Reshaping a minibinder against acyloxyacyl hydrolase

A tryptophan stands on one strand of our target, a bacterial acyloxyacyl hydrolase, offering its broad ring to the binder. The rest of the site takes in neighbouring strands, several loops and a largely nonpolar helical stretch near the N terminus.

Here is the target: MNRARAYTVTLYLLTLATSALPVNPCNAENTAKIPMTLIAIGARYGTNAVTDKAGAFDRVDIFWSWRSPFAWEFTPGWDIGARMNASVGALHGQGETGAVGTLVPTLAIGDTGNGFSFEAGVGAALFSKWQYGTTDDFGGPLQFILDLGVNYRVFEHFGLGYRLQHWSDGGIHGVDNRGVEMHMLEFSYRF

And here is our starting minibinder, 93 residues long: SDLDYQIAGALFFLGVFDLIMLALLGIDVIDKEPDEIDEKDFEKFLKSYDDIFNFFEKQIEKKIPNKELTKQMKKMQKNAKKQMREMVDALKQ

Predicted structure:
């Protein structure tokens, strides 16, 4: 029951992603027309130990954040726009280590004066390894991400942030696969 | 051209919004039994979705007055609502 329902939700999310985003893979030449601006490069440390101490995983990433060309100031000092966030890094748990890459489109609300921003988004992760020890199986290489983030520009070029990511395979690799809630600290160079 | 980039950025923004809204709907309904999914609640969700999408559309039209963009935004809105309806109908089976 829950697997079939999760599969249904996942299928409609995938269908919408391929039809709603202007960067459809079948139109790859049109993808090169979007001039995303790189706004941050940084590092993350993450753990699920805040909520799941028995099956703790740690994560260390390098990440990039791009801003899309469209944004507007909806009230003086605050704008809203879209971003694309990517990361590559290591996931460690059960004495084993694997590589993880992520790609997460977001909507961001930001304070243009003080450099505070808040993000929410939906994306995907690819694992090089999804079976950790004998007890933890993510089910397969593809995971879906629900993402929330906050970042503050502490200095002109330095940001400090917190990010929460929920990872789930949405049932596409079978039943009873582990999900993860990653609590992350971010440190970034901001352009 | 700069206009083409602005249009692509606006459509990307709305695409991300649509994905977030569908994900929120999915989270809401995934653990409900089929008879617990209330059509009135779904219609309220669709109204909220429409109100927010229409607000974004107006802001985009102010910055990018373009008839083809408006047509594409309305098509995106229709498609997102179709996906939401079909997902809910599939979960009510």
């Amino acid at each position: 029951m829950n697997r079939a329902r999760a599969y249904t939700v996942t299928l409609y999310l995938l269908t919408l992603a391929t039809s709603a985003l202007p960067v459809n893979p079948c139109n790859a030449e049109n993808t090169a027309k979007i001039p995303m601006t790189l706004i941050a490069i940084g590092a993350r440390y993450g753990t699920n130990a805040v909520t799941d101490k028995a099956g703790a995983f740690d994560r260390v990433d390098i990440f990039w954040s791009w801003r899309s060309p469209f944004a507007w100031e909806f009230t003086p000092g605050w704008d809203i726009g879209a971003r694309m966030n990517a990361s590559v890094g290591a996931l460690h748990g059960q004495g084993e280590t694997g590589a993880v890459g992520t790609l997460v489109p977001t909507l961001a609300i930001g304070d243009t004066g003080n450099g505070f921003s808040f993000e929410a988004g939906v994306g995907a992760a690819l694992f090089s390894k999804w079976q950790y020890g004998t007890t933890d199986d993510f089910g397969g290489p593809l995971q879906f991400i629900l993402d929330l983030g906050v970042n503050y520009r502490v200095f002109e070029h330095f940001g400090l942030g917190y990010r929460l990511q929920h990872w789930s395979d949405g049932g596409i690799h079978g039943v009873d696969n582990r999900g993860v809630e990653m609590h992350m600290l971010e440190f970034s160079y901001r352009f | 051209s700069d206009l083409d980039y602005q249009i692509a950025g606006a459509l990307f923004f709305l695409g991300v919004f649509d994905l977030i809204m569908l994900a929120l709907l999915g989270i809401d309904v995934i653990d409900k039994e089929p008879d617990e999914i209330d059509e009135k609640d779904f219609e309220k969700f669709l109204k909220s979705y429409d109100d927010i999408f229409n607000f974004f559309e107006k802001q985009i039209e102010k910055k990018i007055p373009n008839k083809e963009l408006t047509k594409q935004m309305k098509k995106m809105q229709k498609n997102a609502k179709k996906q939401m309806r079909e997902m809910v109908d599939a979960l009510k089976q």

The binder's first helix lies across the site, its second meets that tryptophan, W72, along with target F70, and its third follows the target's N-terminal helix. Every structure and outcome we discuss is predicted, and none is measured.

1. We begin in the binder's first helix with F12->L, which ranks lower than the starting design. The phenylalanine reaches target L21, P22 and S68 in the loops and A82 and M84 on a strand. Leucine trades all of these for M36, which suggests that it is too small to span this pocket.

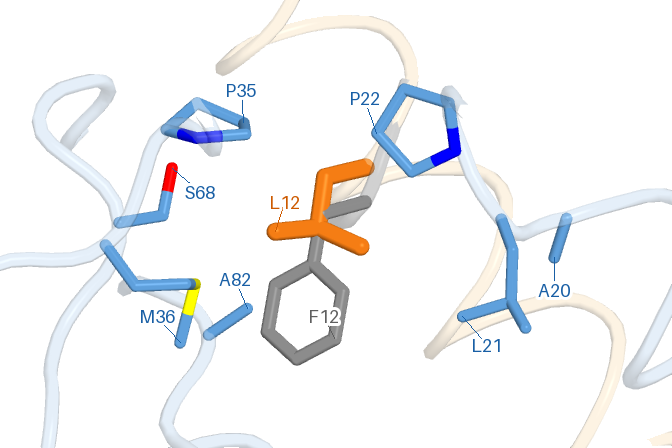
Binder F12->L, old side chain in gray and new in orange, with target residues including L21, P22, M36 and A82 in blue. Throughout, dashed lines are the polar contacts of just the one model drawn; the text counts only contacts that most of the models share.

2. At the same position we try F12->Y, and computed binding goes up. Tyrosine keeps the ring's contacts, adds target R83 and forms a hydrogen bond to that residue's backbone. The hydroxyl probably supplies a polar anchor at no cost to the packing in this pocket. We carry binder Y12 forward.

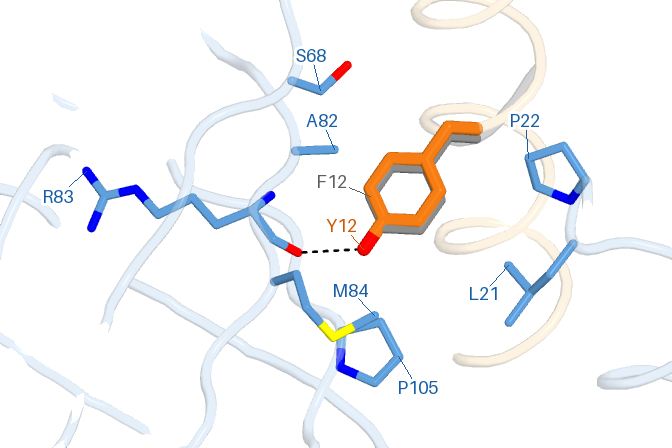
Binder F12->Y among target L21, P22, S68, A82, R83 and M84.

3. In the third helix, A80->G leaves the ranking about level. Alanine only grazes target L16, and so does glycine, so the methyl group seems to contribute little to the interface. We keep alanine.

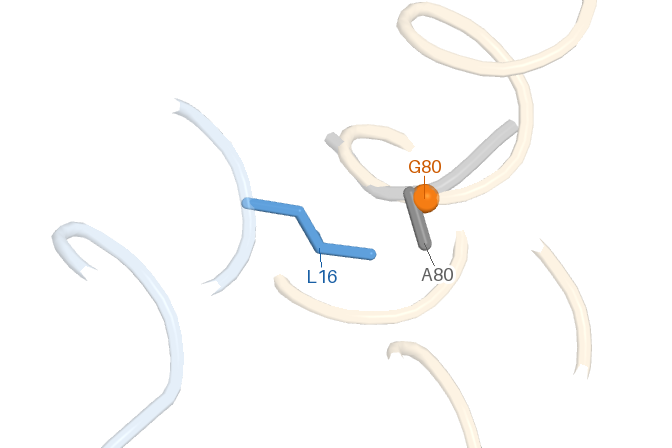
Binder A80->G beside target L16.

4. This candidate combines Y12->E, V29->I and A80->L, and it ranks far lower than the best design so far. Glutamate touches only target P22 and M36, giving up the strand contacts and the hydrogen bond. Binder I29 preserves the backbone bond to target R5, while L80 settles against target L16. A charge in a mostly nonpolar pocket is the likely culprit, though the mutations are not tested separately.

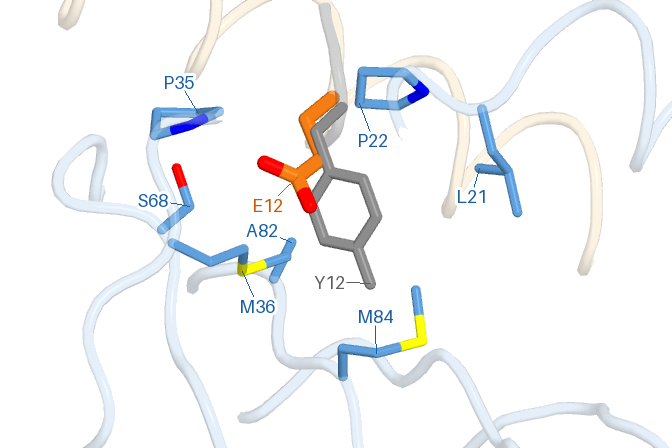
Binder Y12->E with target L21, P22, M36, A82 and M84.

5. For F17->D, in the first helix, the predicted effect is strongly negative. The phenylalanine rests on target L107, whereas with aspartate the binder cannot be placed reliably at all. Presumably a short, charged side chain is a poor partner for that greasy strand surface.

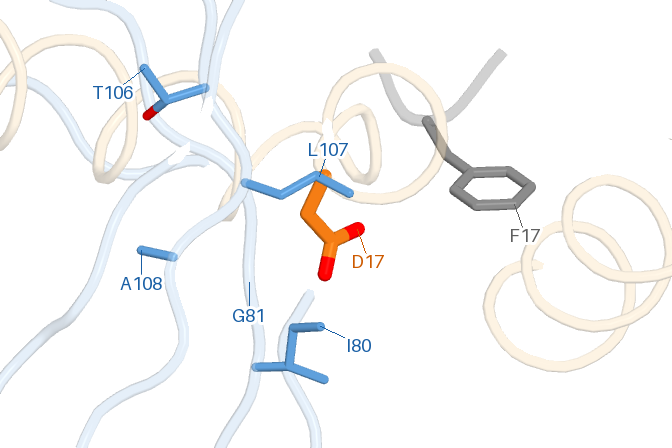
Binder F17->D laid onto the earlier design's pose, near target I80, T106 and L107.

6. Back in the third helix, Q83->R makes little difference to the score. Arginine keeps glutamine's contact with the target's own Y12 and exchanges target T15 for L16, while binder N79 loses its hydrogen bond to target S19. A long, flexible chain appears tolerable here, but glutamine stays.

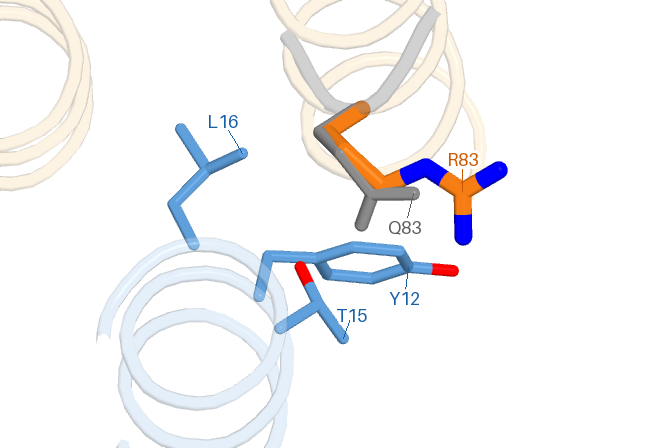
Binder Q83->R facing target Y12, T15 and L16.

7. Now take Q83->Y: computed binding goes down sharply. Glutamine lies against target Y12 and T15, but the tyrosine variant yields no trustworthy arrangement to inspect. We can only infer that a rigid ring fits badly between these helices.

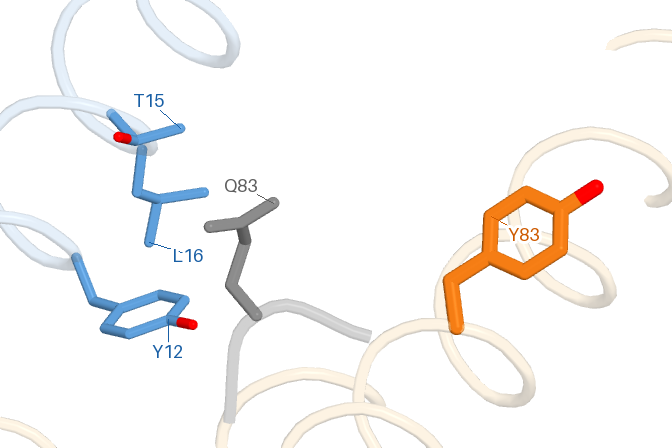
Binder Q83->Y laid onto the earlier design's pose, with target Y12, T15 and L16.

8. With L11->W, Y12->M and A90->M together, the candidate is inferior by the score. Binder W11 reaches target V23 and P25, where leucine merely brushed A20, and position 90 remains marginal. Binder M12 keeps much of the pocket packing but loses target S68 and R83, hydrogen bond included. The new contacts may not repay the loss of the ring, although we cannot apportion the blame.

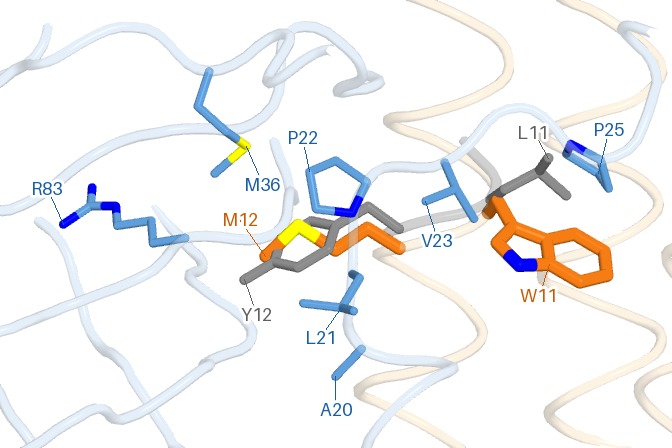
Binder Y12->M and L11->W near target L21, P22, V23, P25, M36 and R83.

9. G9->F, in the first helix, ranks much lower. Glycine scarcely meets the target, while phenylalanine presses on target S68, F70 and A82. Meanwhile binder A10 loses target F70, and binder Y12 loses target P22 and S68. The added ring seems to crowd its neighbours out of their places.

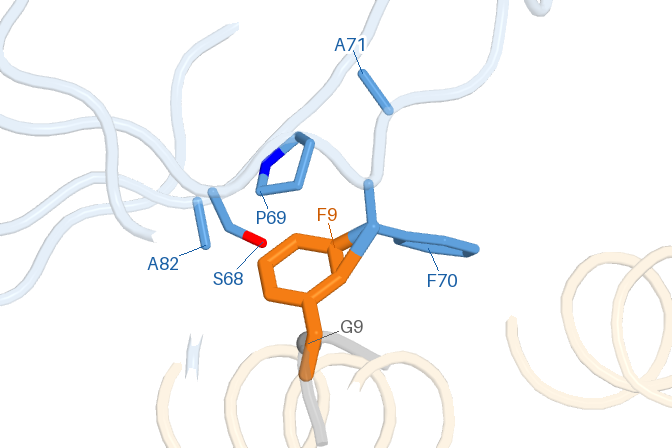
Binder G9->F beside target S68, P69, F70 and A82.

10. Moving to the second helix, K63->W has a large negative predicted effect. Lysine lies along target F70 and hydrogen-bonds to the backbone of A71. With tryptophan, no dependable complex emerges, perhaps because the bulky ring cannot reproduce lysine's slender reach and polar tip.

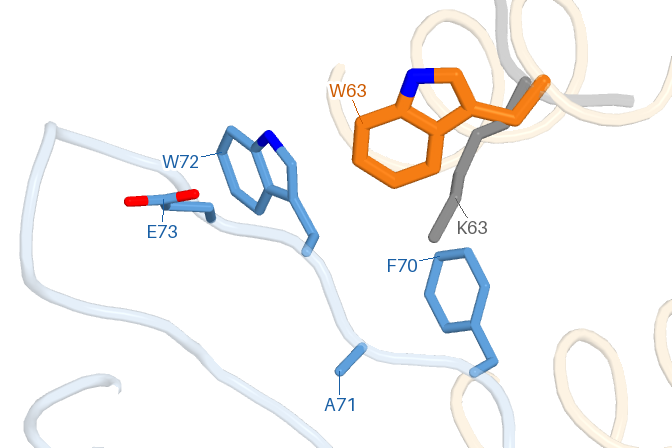
Binder K63->W with target F70, A71, W72 and E73.

11. In the same helix, F56->I leaves computed binding essentially unchanged. Phenylalanine touches target W72, and isoleucine finds no lasting partner. That particular contact therefore looks dispensable, though the best design so far retains F56.

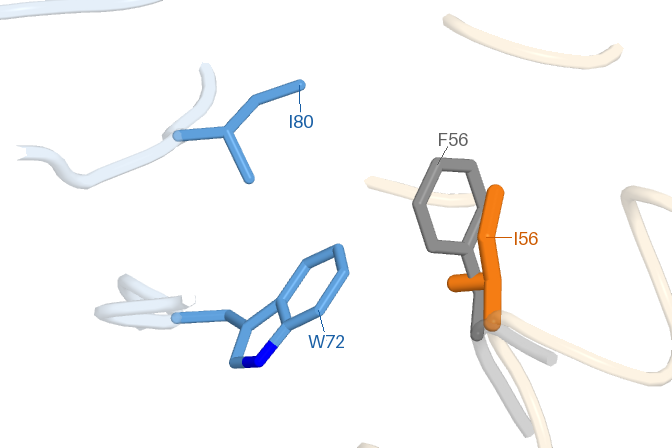
Binder F56->I near target W72 and I80.

12. Near the binder's N terminus, Y5->D is superior by the score. Tyrosine leans on target K33 and P35, while aspartate touches P35 and P69. Target F70 also gains binder I64 and loses binder F13. An acidic residue often suits the start of a helix, but the contacts themselves offer no clear explanation. D5 joins Y12 in the best design so far.

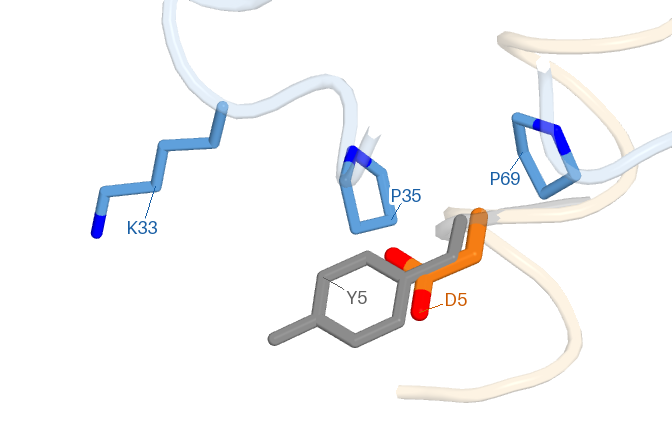
Binder Y5->D with target K33, P35 and P69.

13. Next come Y12->E, V16->I and G26->L, all in the first helix, and computed binding falls a long way. Binder I16 retains valine's contacts with target P105, T106 and L107, and L26 adds packing against target V9 and L13. Glutamate, however, hardly engages the pocket that tyrosine filled. Both candidates carrying E12 fare badly, which points to that mutation without isolating it.

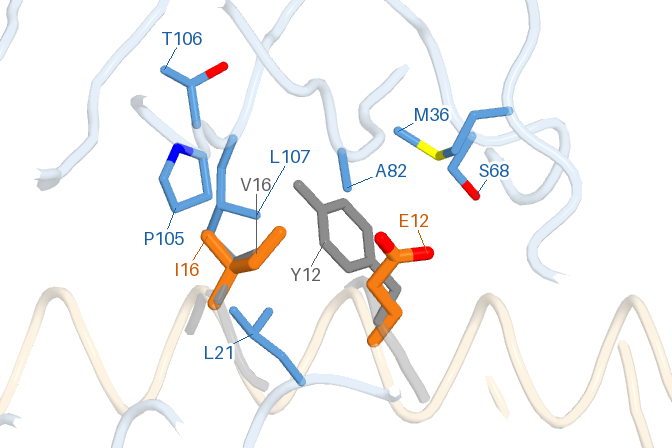
Binder Y12->E and V16->I with target L21, M36, S68, A82, P105 and L107.

14. We revisit Q83->Y, now with D5 in place, and it ranks far lower. The binder adopts a different pose, in which position 83 leaves target Y12 for D58, V60 and H92 and hydrogen-bonds to D58. These contacts belong to a displaced binder, consistent with the ring being unwelcome at the original site.

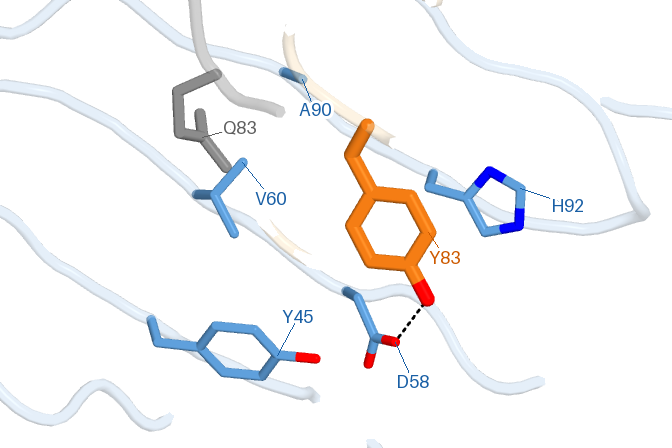
Binder Q83->Y, with the old binder laid onto the new pose, near target D58, V60 and H92.

15. The candidate with K63->M is far inferior by the score. Methionine preserves lysine's packing against target F70 and W72, but its side chain cannot donate the hydrogen bond to the A71 backbone. Taken with the tryptophan result, this suggests that lysine's charged tip matters and that packing alone is insufficient.

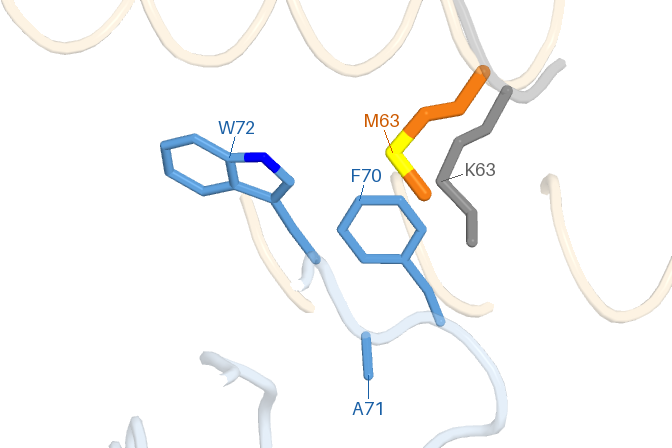
Binder K63->M against target F70, A71 and W72.

16. Combining S48->K, F55->L and Q83->L has a positive predicted effect. In the second helix, position 48 stays clear of the target, while L55 rests on target W72, which phenylalanine only skimmed. In the third, L83 covers target Y12, T15 and L16, where glutamine in the best design so far meets only Y12. Leucine plausibly suits this nonpolar helical face, but no single mutation can claim the gain. All three are kept.

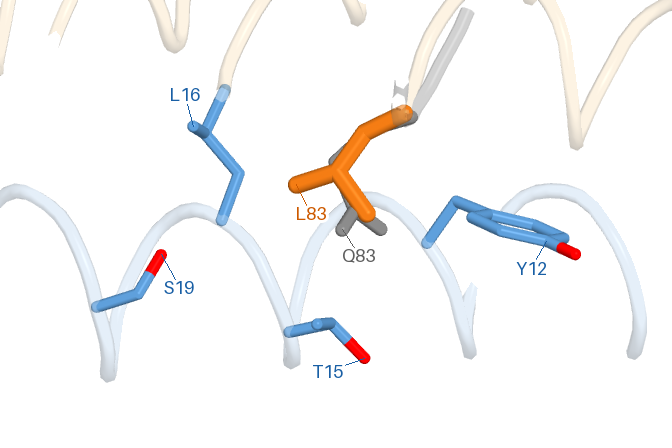
Binder Q83->L facing target Y12, T15, L16 and S19.

That candidate is our overall best. It carries Y5->D, F12->Y, S48->K, F55->L and Q83->L, ranks far higher than the start, and has a confidently predicted interface.

Here is its sequence: SDLDDQIAGALYFLGVFDLIMLALLGIDVIDKEPDEIDEKDFEKFLKKYDDIFNLFEKQIEKKIPNKELTKQMKKMQKNAKKLMREMVDALKQ

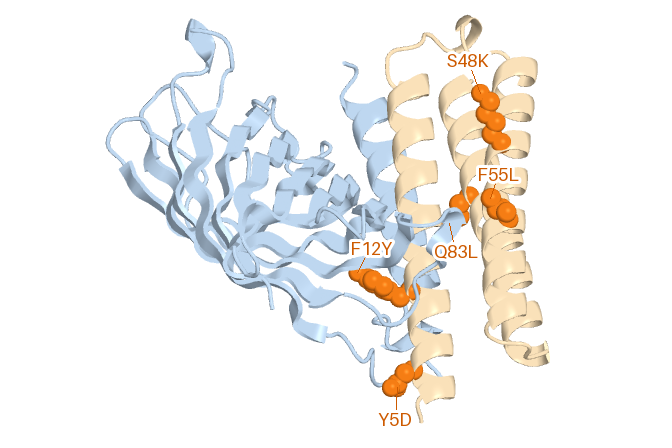
The whole final complex, with the target pale blue, the binder pale orange and side chains that differ from the start as orange spheres.

So what does this target want? In the binder's first helix, the predictions favor tyrosine at 12, filling the pocket between loops and strand and bonding to the backbone of target R83. They also favor aspartate over tyrosine at 5, glycine at 9 and a nonpolar ring at 17 against target L107. Binder F13, V16 and I20 extend the modelled packing across the strands, and backbone groups hold target R5, though neither feature is tested on its own.

In the second helix, the predictions favor lysine at 63, reaching the backbone of target A71, while the ring at 56 appears optional. Leucines at 55 and 83, facing target W72 and the N-terminal helix respectively, are favored as part of a combination. The choices to avoid, by these predictions, are losing the ring at 12, placing an acid at 17 or probably at 12, forcing an aromatic ring into 9 or 83, and exchanging the lysine at 63 for a hydrophobic side chain.